User: The target is a bacterial AAA+ ATPase domain-containing protein.

Target sequence: MTPSNHQSLAEHFGWKFHPFADTWKMEQPFYSQRDQRIADQGMQLLQHGKSFAVSGPSGAGKSTLVQHLLASLDANYYHGLYIHYGGLQRTALLKTVGEQLGVETQTRAVPLLVKLQKHIGMMATGKHPVHPVILIDDAQLLERESLMDLCSLIVCPPKKAAAASLIIVGDDMLAKQMTLSVMTPIRTRLTVNFRIDPLDEKETEQFIDFRLRCAKAPKDLFESDALALVAAHCHGNRREIMNLGTLLLSEAYYRNEKTVSAELFTDCDLIA

Starting minibinder: MTLKEYIKEKLSPEEFEEFKKFIKKRFGVDDDDLDAEDLYMIFYIFMFYNGKPDIAEDWYDKELLEENQ

Structure prediction before any mutation:
Amino acid sequence: MTPSNHQSLAEHFGWKFHPFADTWKMEQPFYSQRDQRIADQGMQLLQHGKSFAVSGPSGAGKSTLVQHLLASLDANYYHGLYIHYGGLQRTALLKTVGEQLGVETQTRAVPLLVKLQKHIGMMATGKHPVHPVILIDDAQLLERESLMDLCSLIVCPPKKAAAASLIIVGDDMLAKQMTLSVMTPIRTRLTVNFRIDPLDEKETEQFIDFRLRCAKAPKDLFESDALALVAAHCHGNRREIMNLGTLLLSEAYYRNEKTVSAELFTDCDLIA
Amino acid sequence: MTLKEYIKEKLSPEEFEEFKKFIKKRFGVDDDDLDAEDLYMIFYIFMFYNGKPDIAEDWYDKELLEENQ
């Protein structure tokens, strides 16, 4: 039978929050040293009206980093737009941008792209200028014409300098697509393509330790041999680490154990 | 052999038509408008999303061996 019917996971392990639960958010995400440098440089680029790309494998933390970057923008001067689905067709993409800017999108008399350009130009030249930051996730799925449309929003009359910034986020195929000759008009509008790699084994242990500290969990909740097994199994994928950590803590609870051991890891039939 | 001949050898006729559609839809050009470097990179991307990146990697390795002879 499981631990006492009246003992919660929190009581059993002695934490304030489940370390790997998706139901709460840390005020500051975990950044590796490389991630912190990218976040700092990305913010500086936005403050100078620049645009850039972010690439790396799924689950490496790209979305967390760029969403936190948008959330860190001063809303008095910036308007962050987050578009999660880069596989949208050209018209649907422009409508989504328009909706997030508060632009009416149903007219046939003026092309939507021209309407967006005018709106962004007016945002940039008012009493209280606002600089939209348009972030597209999964941008490797966008057609070249859609990317050209987005690039046309960067400089909008009457402002003769950048009135908006574009952040395109995607997998390693995004980076490869940007090397193509046919993509040069888009690539030259992007200052850099930042690369976010999966965590290495040391960084994985730091990530877990960070989650445990934020959750007010015991620092030795995972035995060192178990940490090594988690790191080897997950290959630095943050999503996989969160999922596996949840599973291992559930298993330890049902076995009435206070820690995650290497033996528990190797004996757990539920690990894929 | 040329890169285009290699691609036609490795893809069925149906797969080659899908590849041409991919080029046109994603990049707005025809396969005949691409230089060899762009054609290779797009072929790699296509094969990657089909779970077979090694087919494109084998072409690159074959070219390296031929250059060293």

Model: Every structure and outcome here is a computer prediction, not a measurement.

User: What does F27R/Y44T do to the binder?

Model: Computed binding goes down sharply. In the starting design, F27 on helix 2 lies against the target's Q177, L180, V182 and M183, while Y44 on helix 3 meets its M173 and K176. The variant cannot be placed reliably. A charge in a mostly greasy patch and the loss of an aromatic ring could both contribute.

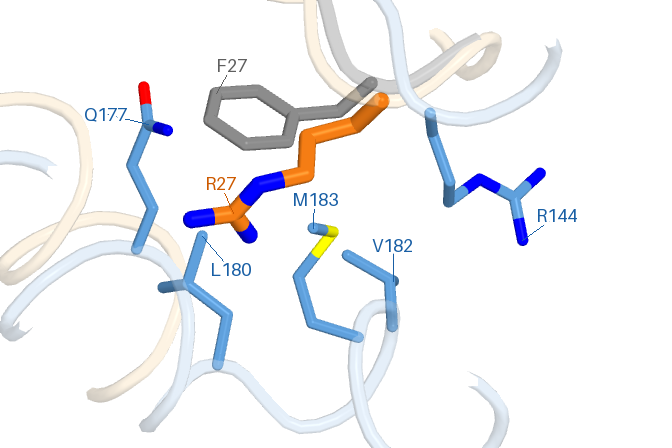
F27R is overlaid on the earlier pose near R144, Q177, L180, V182 and M183, with the old side chain gray, the new one orange and target residues blue. Dashes in these pictures mark polar contacts in a single prediction; the description keeps to bonds found in a majority of the models.

User: What about I42V/F48L/Y49L?

Model: It is a much poorer predicted binder, with no dependable placement. On helix 3, I42 touches the target's L180, F48 and Y49 touch its M173, and Y49 hydrogen-bonds to its D171. Leucine cannot make that bond, and all the replacements are smaller, so they may leave gaps.

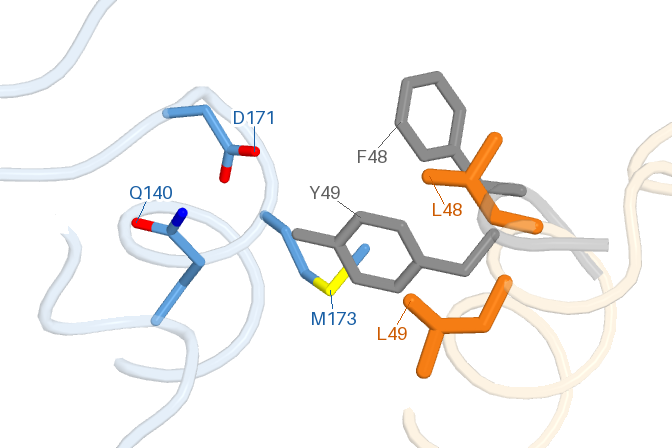
Y49L and F48L are shown with the target's Q140, D171 and M173.

User: And R26M/D35T?

Model: This ranks better and becomes the working design. M26 gives up the arginine's hydrogen bonds to the target's Q140 backbone and Q177, but keeps the contact with L141 and the backbone-to-backbone bond with R144. In a binder loop, D35 only grazes the target's S181, and T35 makes no lasting contact. Nonpolar methionine may suit L141, though either edit could explain the gain.

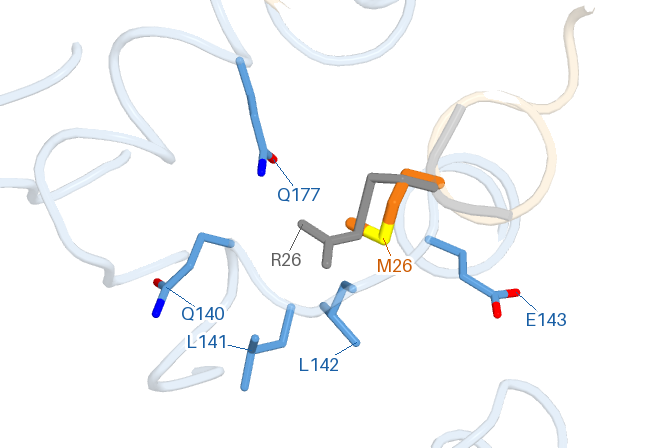
R26M appears beside the target's Q140, L141, L142, E143 and Q177.

User: How does F27Y/Y44F/F48V fare?

Model: It ranks far worse. The edited positions keep their target neighbours, and Y27 even adds a hydrogen bond to the target's Q177. Elsewhere, however, the binder's I45 loses the target's K176, and Y49 loses its bond to D171. Helix 3 may sit differently, and an added hydrogen bond is no guarantee of improvement.

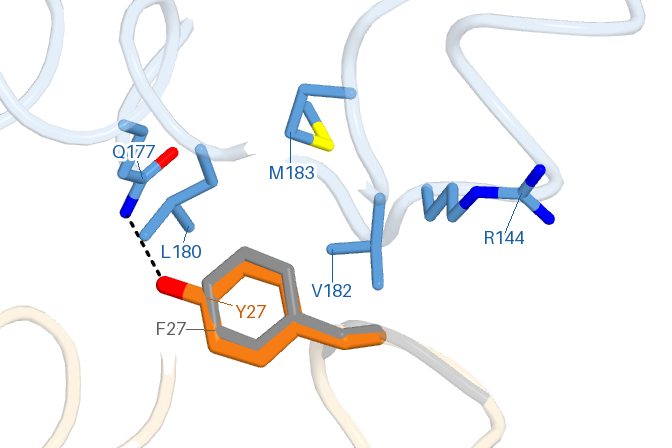
F27Y is shown among the target's R144, Q177, L180, V182 and M183.

User: What happens with F22Y/D32K/F48Y?

Model: Computed binding goes up, and these edits join the working design. Y48 rests against the target's M173 as the phenylalanine did. Y22 on helix 2 gains a glancing contact with the target's Q177, while loop position 32 has no lasting contact before or after. Such small differences do not explain the gain.

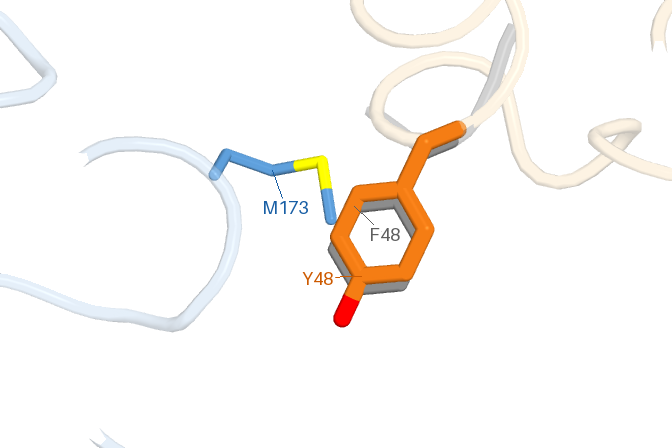
F48Y is drawn next to the target's M173.

User: What does F27D/Y49I give?

Model: A far poorer predicted binder, whose position on the target is uncertain. Aspartate brings a charge to where F27 meets the target's L180, V182 and M183, and isoleucine lacks the hydroxyl that Y49 offers to the target's D171. Either could be costly.

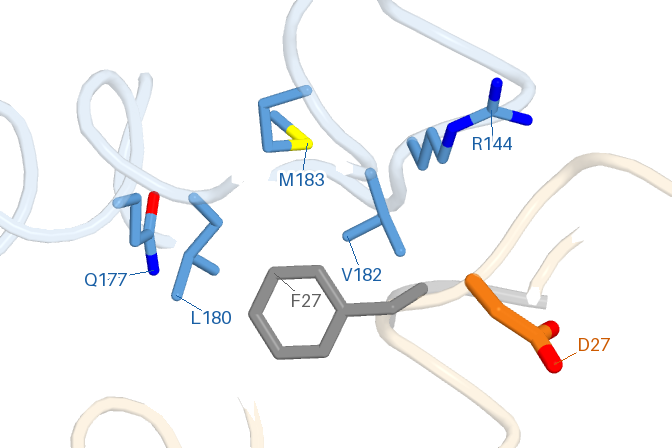
F27D is overlaid on the earlier pose by the target's R144, Q177, L180, V182 and M183.

User: How about K25Q/D38G?

Model: Computed binding goes down steeply, leaving no trustworthy pose. In the working design, K25 on helix 2 lies against the target's oppositely charged E143. D38 on helix 3 touches the target's L180 and hydrogen-bonds to S181 and to the backbone of S181 and V182. Glutamine removes the positive charge, while glycine has no side chain for bonding and may loosen the helix.

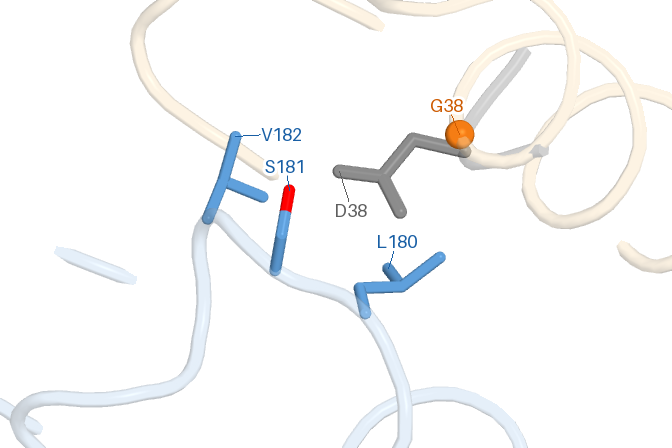
D38G is superimposed on the earlier pose beside the target's L180, S181 and V182.

User: And E5D/I55E/E67G?

Model: This variant ranks worse. Position 5 on helix 1 and positions 55 and 67 on helix 4 have no persistent target contact before or after, so the interface offers no explanation. Aspartate and glycine tend to destabilize helices, which might affect the binder's own fold.

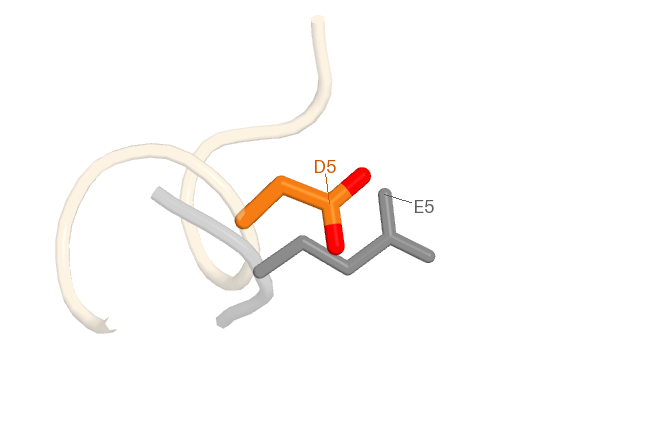
E5D is shown with no target residue near enough to draw.

User: What comes of K25Y/F27V?

Model: It is a much poorer predicted binder and cannot be positioned with confidence. Tyrosine removes the positive charge beside the target's E143. Valine keeps position 27 nonpolar but may be too short to span the target's Q177, L180, V182 and M183.

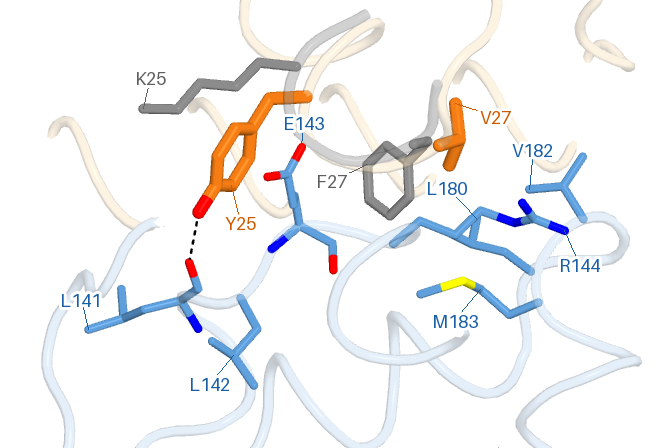
F27V and K25Y appear with the target's L141, L142, E143, R144, L180, V182 and M183.

User: What about F27W/I42E?

Model: Computed binding goes down a long way, with no reliable arrangement of the chains. F27 and I42 both touch the target's L180. Tryptophan may be too bulky there, and glutamate puts a charge beside that leucine. Since they change together, tryptophan alone is not ruled out.

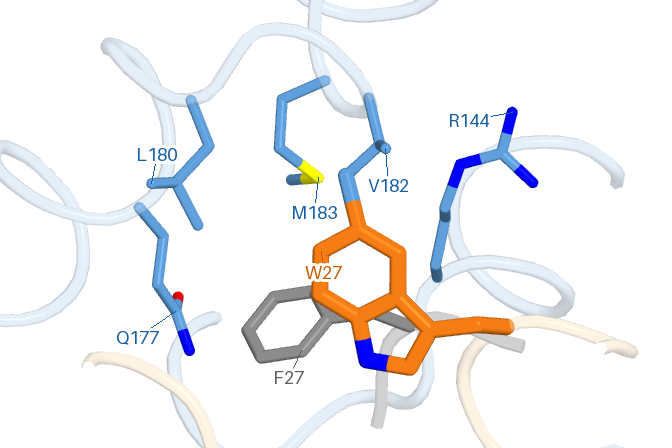
F27W is drawn among the target's R144, Q177, L180, V182 and M183.

User: How does L3I/K21A/D54E compare?

Model: It ranks about the same, and the working design stays as it is. These positions, on helices 1, 2 and 4, make no sustained target contact with either set of side chains, which fits the unchanged result.

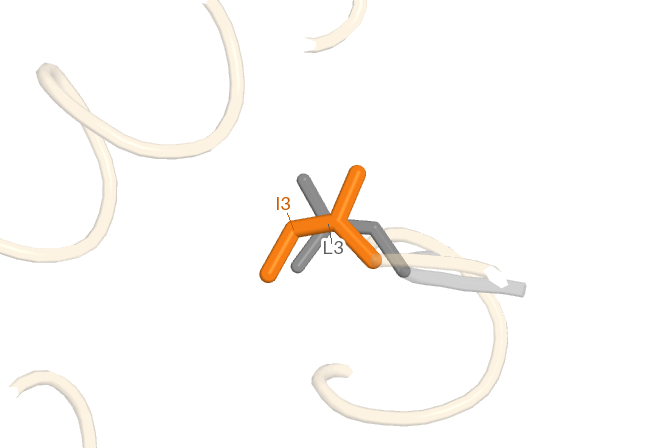
L3I is pictured with no target residue within drawing range.

User: And M26L/L34Y/Y44R?

Model: That ranks far worse. L26 keeps methionine's contacts, and Y34 in the binder's loop rests on the target's V182, which leucine only brushed. But R44 loses the target's M173 and K176, perhaps repelled by that lysine. The binder's K25, F27 and M41 also lose touch with the target's E143, V182 and K176, respectively, suggesting a wider shift.

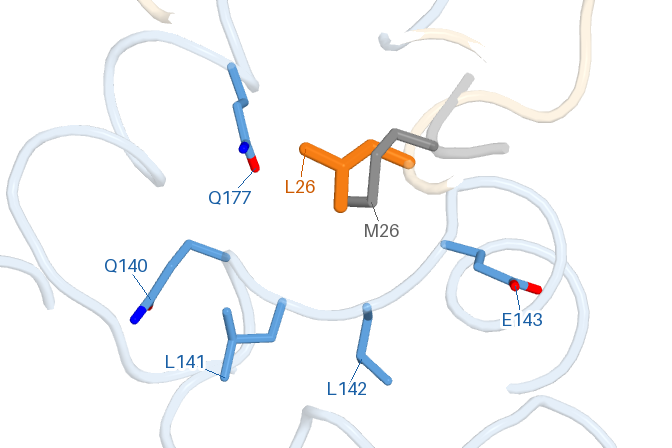
M26L is shown near the target's Q140, L141, L142, E143 and Q177.

User: What does D38Q/Y48V/Y49H do?

Model: Computed binding goes down heavily, and no convincing pose emerges. Glutamine is longer than D38 and uncharged, so it may not reproduce the bonds to the target's S181 and V182. Valine offers the target's M173 less surface, and histidine may not reach D171 as Y49 does.

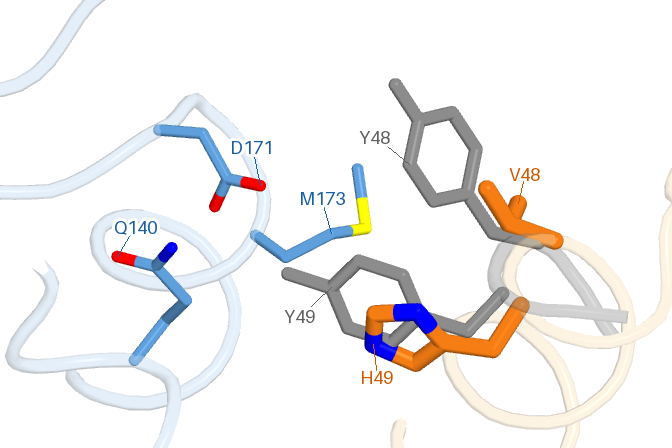
Y49H and Y48V are overlaid on the earlier pose with the target's Q140, D171 and M173.

User: How about K25D/D38L?

Model: This is a far poorer predicted binder, again without a credible placement. D25 would face the target's E143 with a like charge. Leucine is close to aspartate in shape, but its side chain cannot hydrogen-bond to the target's S181 or V182.

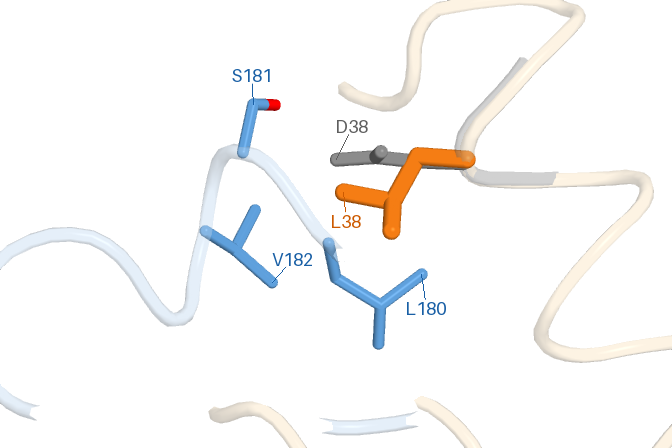
D38L is superimposed on the earlier pose near the target's L180, S181 and V182.

User: What happens with D38F/Y48N?

Model: It ranks much worse, and where it would sit is unclear. Phenylalanine replaces the hydrogen-bonding group of D38 with a bulky ring, while asparagine puts a small polar side chain beside the target's M173. Both seem ill matched to their surroundings.

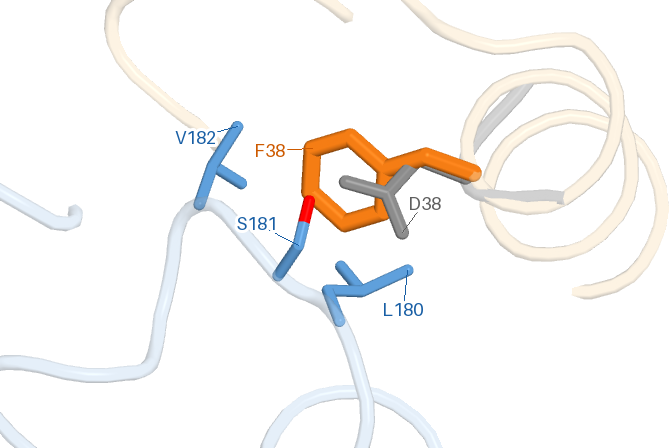
D38F is laid over the earlier pose alongside the target's L180, S181 and V182.

User: And Y22K/D38S?

Model: Computed binding goes down markedly. K22 loses the tyrosine's faint contact with the target's Q177. S38 only skims the target's L180 and S181, and the aspartate's hydrogen bonds are gone. That looks like the larger loss, although the edits are not tested separately.

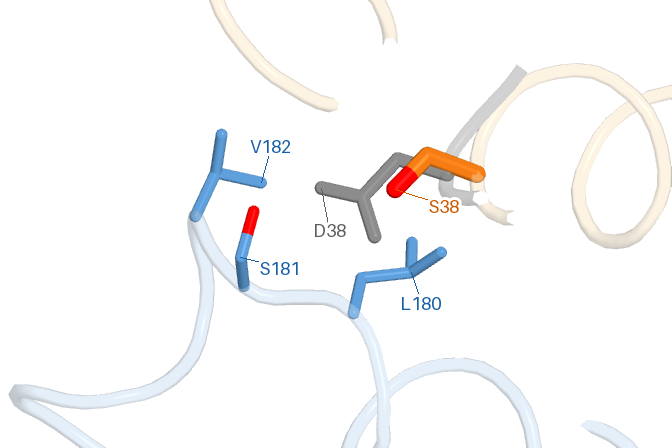
D38S is shown with the target's L180, S181 and V182.

User: Which design comes out best, and what does this target want?

Model: The working design, carrying F22Y/R26M/D32K/D35T/F48Y, is best. It ranks far better than the start and has a confidently predicted interface.

Its sequence: MTLKEYIKEKLSPEEFEEFKKYIKKMFGVDDKDLTAEDLYMIFYIFMYYNGKPDIAEDWYDKELLEENQ

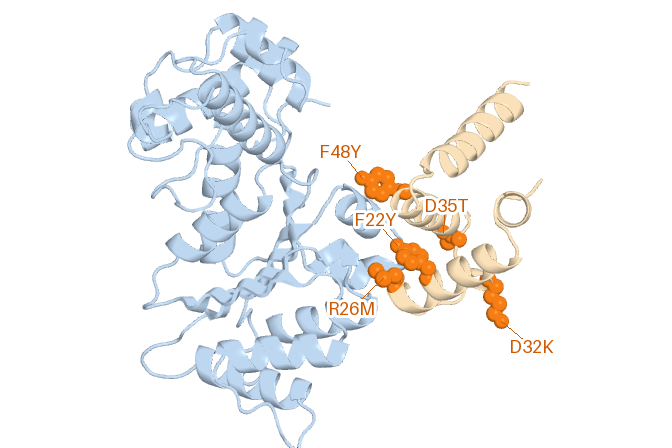
The whole final complex shows the target in pale blue and the binder in pale orange, with side chains that differ from the start as orange spheres.

The predictions favor a largely nonpolar face on binder helices 2 and 3, edged by polar contacts. F27, M41 and I42 gather around the target's L180, with F27 also covering V182 and M183. Y44, I45 and an aromatic ring at 48, tyrosine in the best design, lie along the target's M173, with Y44 and I45 also meeting K176.

At the edges, they favor aspartate at 38 for hydrogen bonds to the target's S181 and V182, tyrosine at 49 for its D171, and lysine at 25 beside its E143. M26 lies against the target's L141 and bonds to R144 through the backbone.

They disfavor charges at 27, 42 and 44, smaller side chains at 48 and 49, and every tested replacement of K25, F27 or D38. Because edits always come in groups, each preference is an inference, not an isolated effect.